The target is a bacterial VapC family toxin from a type II toxin-antitoxin system.

Target sequence: MVPLVLDASAAINIVLRSDRAGWLSSKLESSATVSVPDLFCPEVANTLWKYVRSGLLSREDALERYETAVRLADHFFSTEELTVEALAEGIQHSHAIYDLTYAVLARRTGSSVLTADRSFARLLEKMNVPVLLAP

Starting nanobody, numbered sequentially along its chain: EVQLVESGGGLVQPGGSLRLSCAASGFTISTYSMAWFRQAPGKEREFVAESDSDGITRYGASVVGRFTMSRDDSKNTVYLQMNSLRAEDTAVYYCAALRDIRGVLLLHYWGQGTLVTVSS

All structures and binding changes described here come from computational prediction, not from measurement.

## Leu107Val

Leu107Val, in the nanobody's CDR3, is predicted to be beneficial. Valine keeps leucine's backbone hydrogen bond to target Ser25 and adds contact with target Arg17, although binder Leu106 loses touch with target Leu72. The shorter, branched side chain may fit more easily beside Arg17. This mutant becomes the baseline.

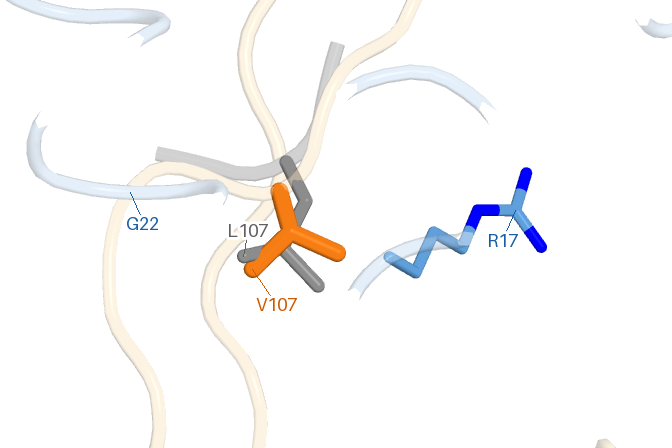
Leu107Val near target Arg17 and Gly22, with the old side chain gray, the new one orange and target residues blue. Only one of the repeated predictions is pictured each time, with dashes for its possible hydrogen bonds; the description keeps to bonds found in a majority of the models.

## Leu106Ile

Leu106Ile is expected to hurt binding severely. In the baseline, this CDR3 leucine rests against target Ile14 and Ser25, whereas the mutant cannot be placed reliably. Because the two residues are isomers, the site probably depends on side-chain shape as well as hydrophobicity.

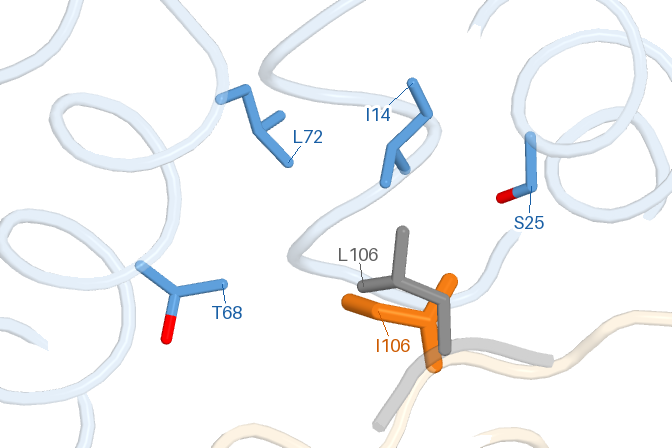
Leu106Ile laid onto the baseline pose, with target Ile14, Ser25, Thr68 and Leu72.

## Arg99Tyr

The Arg99Tyr mutant is expected to be a much weaker binder. Arg99, also in CDR3, only grazes target Glu29 in this baseline, yet tyrosine leaves no dependable binding mode. So light a contact hardly explains the loss, though a positive charge near the glutamate may matter.

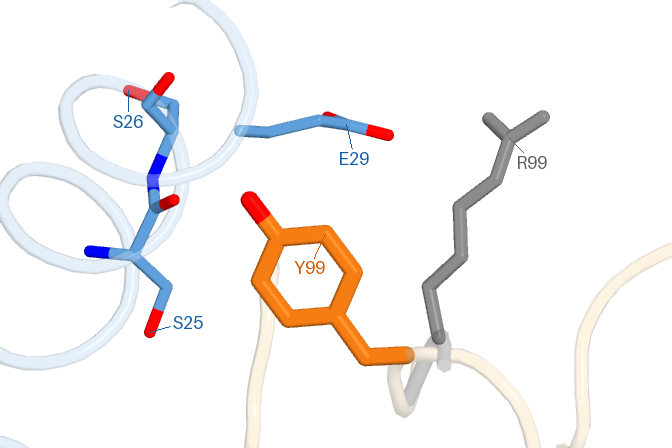
Arg99Tyr laid onto the baseline pose, with target Ser25, Ser26 and Glu29.

## Arg99Thr and Leu106Asn

Together, Arg99Thr and Leu106Asn are predicted to be strongly deleterious. Threonine removes the charge near target Glu29, and asparagine puts a polar amide where leucine met target Ile14 and Ser25. No convincing complex emerges, and either mutation could be responsible.

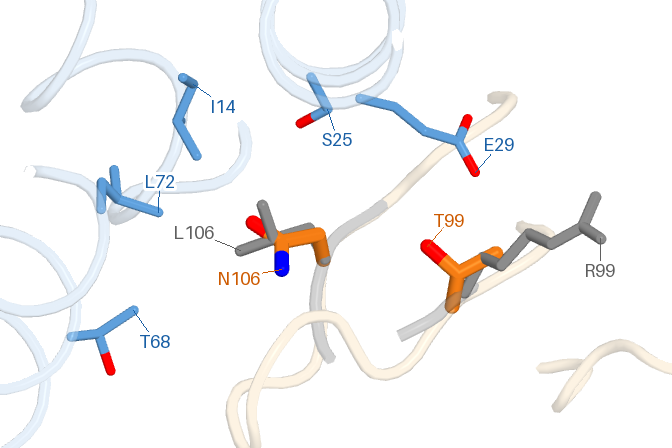
Leu106Asn and Arg99Thr laid onto the baseline pose, with target Ile14, Ser25, Glu29, Thr68 and Leu72.

## Val107Ala

Val107Ala is expected to hurt considerably. Valine touches target Arg17 and hydrogen-bonds through its backbone to Ser25, but with alanine the nanobody's placement becomes uncertain. A lone methyl group is perhaps too small to support the loop here.

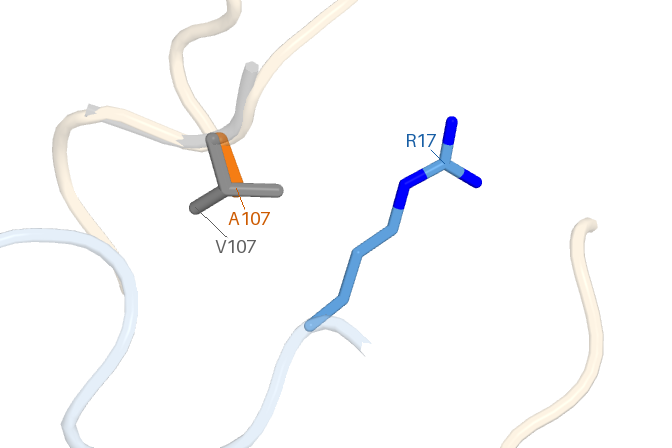
Val107Ala laid onto the baseline pose, beside target Arg17.

## His108Phe

His108Phe, in CDR3, is expected to help. Histidine contacts only target Ser26, while phenylalanine lies across Ser25, Ser26 and Glu29, suggesting a broader fit against this helix. Binder Arg102 and Trp110 gain hydrogen bonds to the backbones of target Leu28 and Arg17, respectively, and Leu106 regains target Leu72. Binder Ile101 meanwhile loses target Ser25, and Trp110 loses Asp19. The mutation is carried forward.

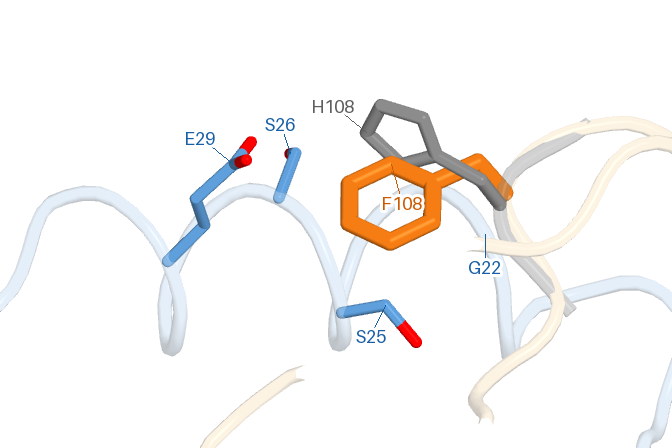
His108Phe with target Gly22, Ser25, Ser26 and Glu29.

## Arg102Val and Leu106Ala

Combining Arg102Val with Leu106Ala is predicted to be highly deleterious. Baseline Arg102 forms a salt bridge with target Asp74, hydrogen-bonds to the Leu28 backbone and touches Val34 and Leu72, while Leu106 meets target Ile14, Ser25 and Leu72. The mutant has no credible docked position. Short nonpolar replacements probably cannot supply the same reach or charge, but their effects cannot be separated.

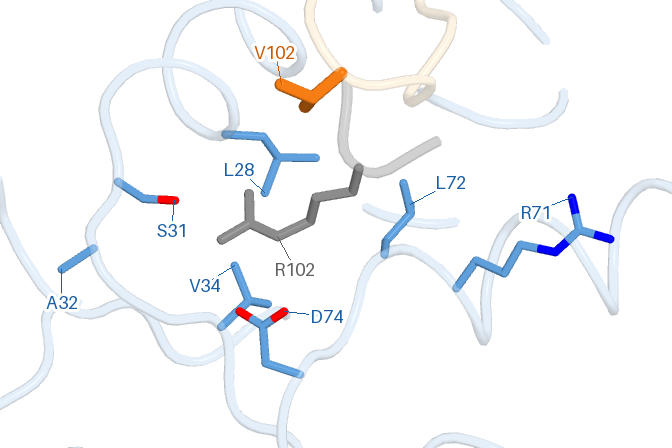
Arg102Val laid onto the baseline pose, with target Leu28, Ser31, Ala32, Val34, Arg71, Leu72 and Asp74.

## Arg99Lys and Val107Glu

With Arg99Lys and Val107Glu, the nanobody is expected to be a far weaker binder. Lysine preserves the salt bridge that Arg99 makes with target Glu29 in this baseline. Glutamate adds one to target Arg17, but gives up valine's Ala21 contact and backbone bond to Ser25. Binder Tyr109 gains target Gly22, while Phe37, Leu106 and Phe108 lose Arg17, Ser25 and Glu29, respectively. The new charge pair may not repay this disturbance, although neither mutation is tested alone.

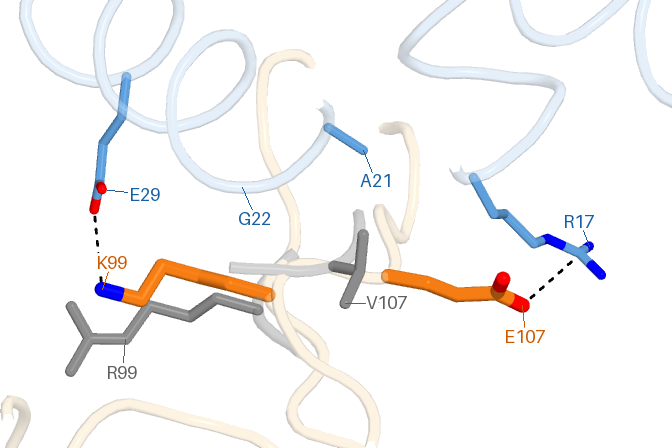
Val107Glu and Arg99Lys with target Arg17, Ala21, Gly22 and Glu29.

## Ile101Val and Val107Ile

The pair Ile101Val and Val107Ile is predicted to be beneficial. Ile101, in CDR3, touches only target Glu29, whereas valine also meets Leu28, perhaps by settling closer to the helix. Ile107 retains target Arg17 and the Ser25 backbone bond but loses Ala21. This comparison alone cannot divide the credit, and both mutations enter the baseline.

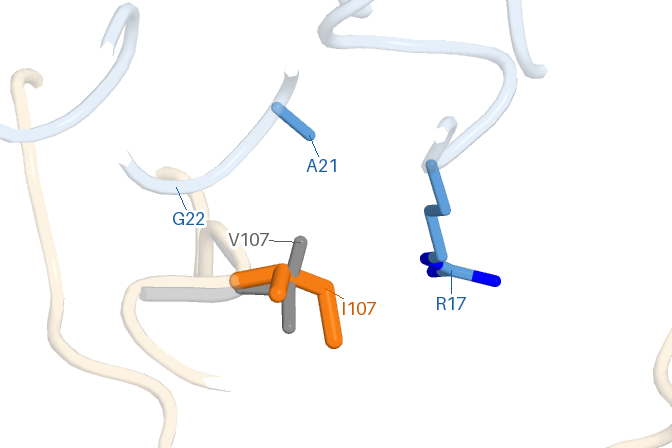
Val107Ile with target Arg17, Ala21 and Gly22.

## Ile107Pro

Ile107Pro is expected to hurt greatly. The nanobody adopts a different pose, in which proline touches target Leu56 in place of isoleucine's partners, Arg17 and Ser25. Proline restricts the backbone and lacks an amide hydrogen, either of which could undermine the bond to Ser25.

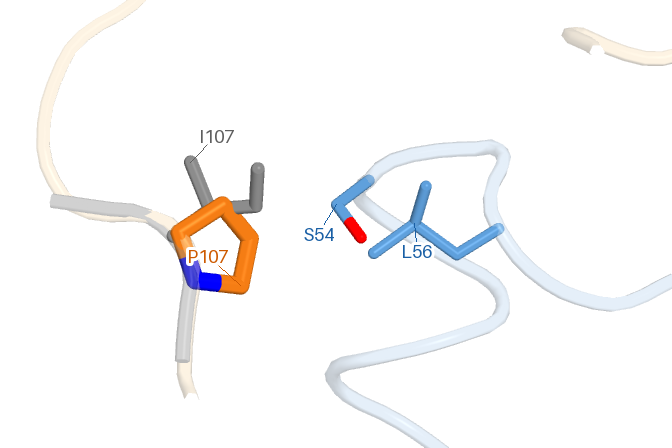
Ile107Pro with the old binder laid onto the new pose, near target Ser54 and Leu56.

## Ile107Arg

A much weaker binder is expected from Ile107Arg. Isoleucine sits against target Arg17 with its backbone bonded to Ser25, but the mutant yields no trustworthy arrangement. A long, positive side chain plausibly crowds or repels Arg17.

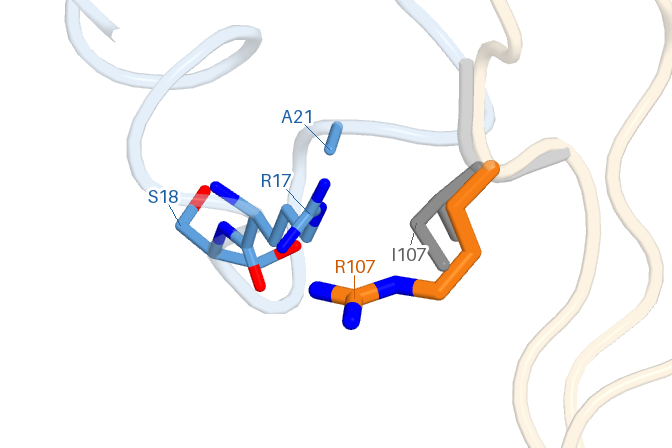
Ile107Arg laid onto the baseline pose, with target Arg17, Ser18 and Ala21.

## Phe108Tyr

Phe108Tyr is predicted to be markedly deleterious. Tyrosine keeps phenylalanine's contacts with target Ser25, Ser26 and Glu29 and even adds a hydrogen bond to Glu29, while binder Arg102 loses its bond to the target Leu28 backbone. Accommodating the hydroxyl may displace the loop, but these modest changes do not clearly account for so large a loss.

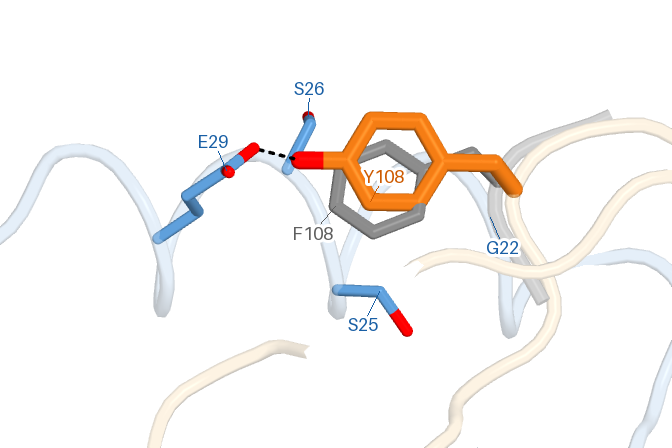
Phe108Tyr with target Gly22, Ser25, Ser26 and Glu29.

## Ile107Val

Ile107Val is predicted to be neutral. Valine keeps target Arg17 and the Ser25 backbone bond and recovers Ala21. Since this mutant undoes half of the earlier double mutation without evident cost, that gain probably came from Ile101Val. The baseline keeps Ile107.

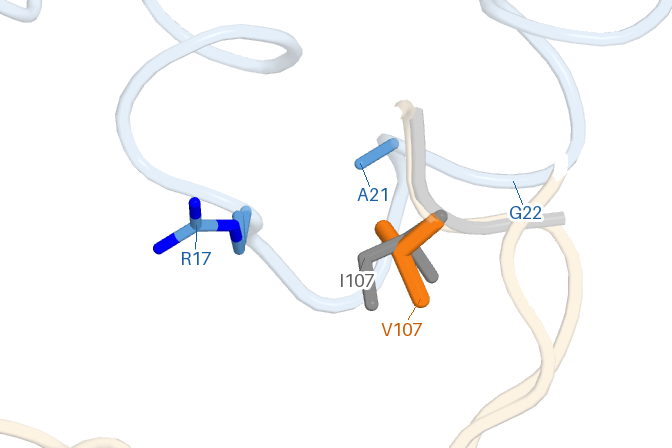
Ile107Val with target Arg17, Ala21 and Gly22.

## Ile107Leu

Ile107Leu is expected to make little difference. Leucine preserves the target Arg17 contact and Ser25 backbone bond, although framework residues Phe37, Arg45 and Trp110 lose their links to target Arg17, Asp19 and Ser18, respectively. Valine's early advantage over leucine thus appears to depend on the surrounding loop. The baseline is unchanged.

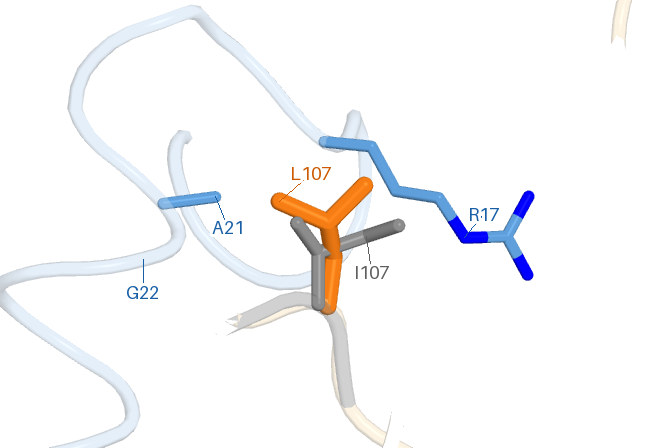
Ile107Leu with target Arg17, Ala21 and Gly22.

## Phe108Arg

For Phe108Arg, the predicted effect is neutral. Arginine keeps only target Ser26 among phenylalanine's partners, and binder Trp110 regains target Asp19. An aromatic ring therefore seems dispensable, perhaps because flexible arginine can adapt where rigid tyrosine cannot. Phe108 stays.

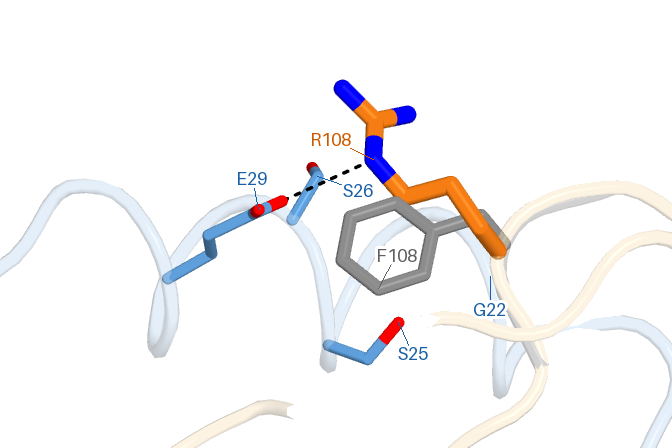
Phe108Arg with target Gly22, Ser25, Ser26 and Glu29.

## Arg99Tyr in the current baseline

Arg99Tyr is again expected to hurt severely. Arginine's salt bridge with target Glu29 gives way to an uncharged contact, and the pose shifts. The same result in both backgrounds suggests that a positive charge here helps position CDR3.

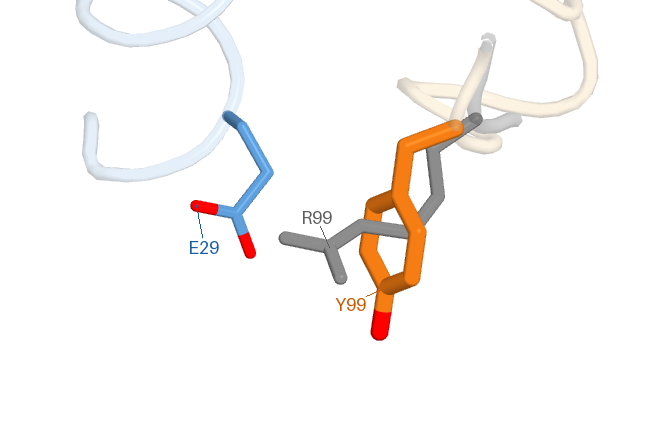
Arg99Tyr beside target Glu29.

## What the predictions favor

The best design carries Ile101Val, Leu107Ile and His108Phe. It has a confidently modelled interface and is expected to be a much stronger binder than the starting nanobody.

Final sequence: EVQLVESGGGLVQPGGSLRLSCAASGFTISTYSMAWFRQAPGKEREFVAESDSDGITRYGASVVGRFTMSRDDSKNTVYLQMNSLRAEDTAVYYCAALRDVRGVLLIFYWGQGTLVTVSS

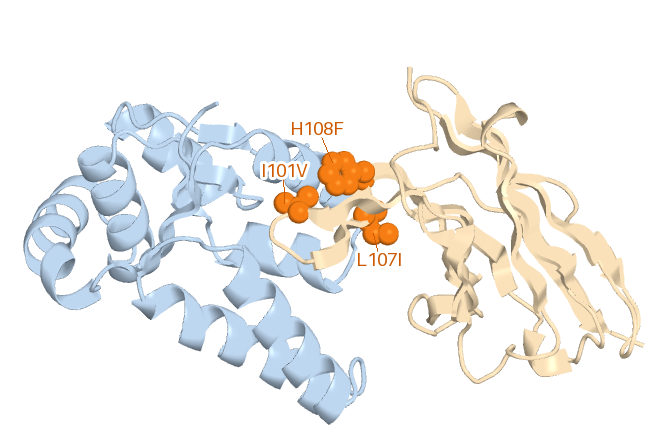
The final complex, with the target pale blue, the binder pale orange and side chains that differ from the start as orange spheres.

CDR3 carries most of the modelled interface, with framework Phe37, Arg45 and Trp110 covering target Arg17 to Asp19. The predictions favor arginine at binder position 99, facing target Glu29, and leucine at 106, against target Ile14, Ser25 and Leu72. Arg102, paired with target Asp74, also appears worth keeping, although it is never changed alone.

Position 101 favors compact valine beside target Leu28 and Glu29. Position 107 suits a medium aliphatic side chain (valine, isoleucine or leucine) that meets target Arg17 and preserves the backbone bond to Ser25. Position 108 accepts phenylalanine or arginine beside target Ser26.

The predictions argue against tyrosine at 99 or 108, isoleucine at 106, and alanine, proline, arginine or possibly glutamate at 107. They favor preserving the fit of the whole loop over adding an isolated hydrogen bond or salt bridge.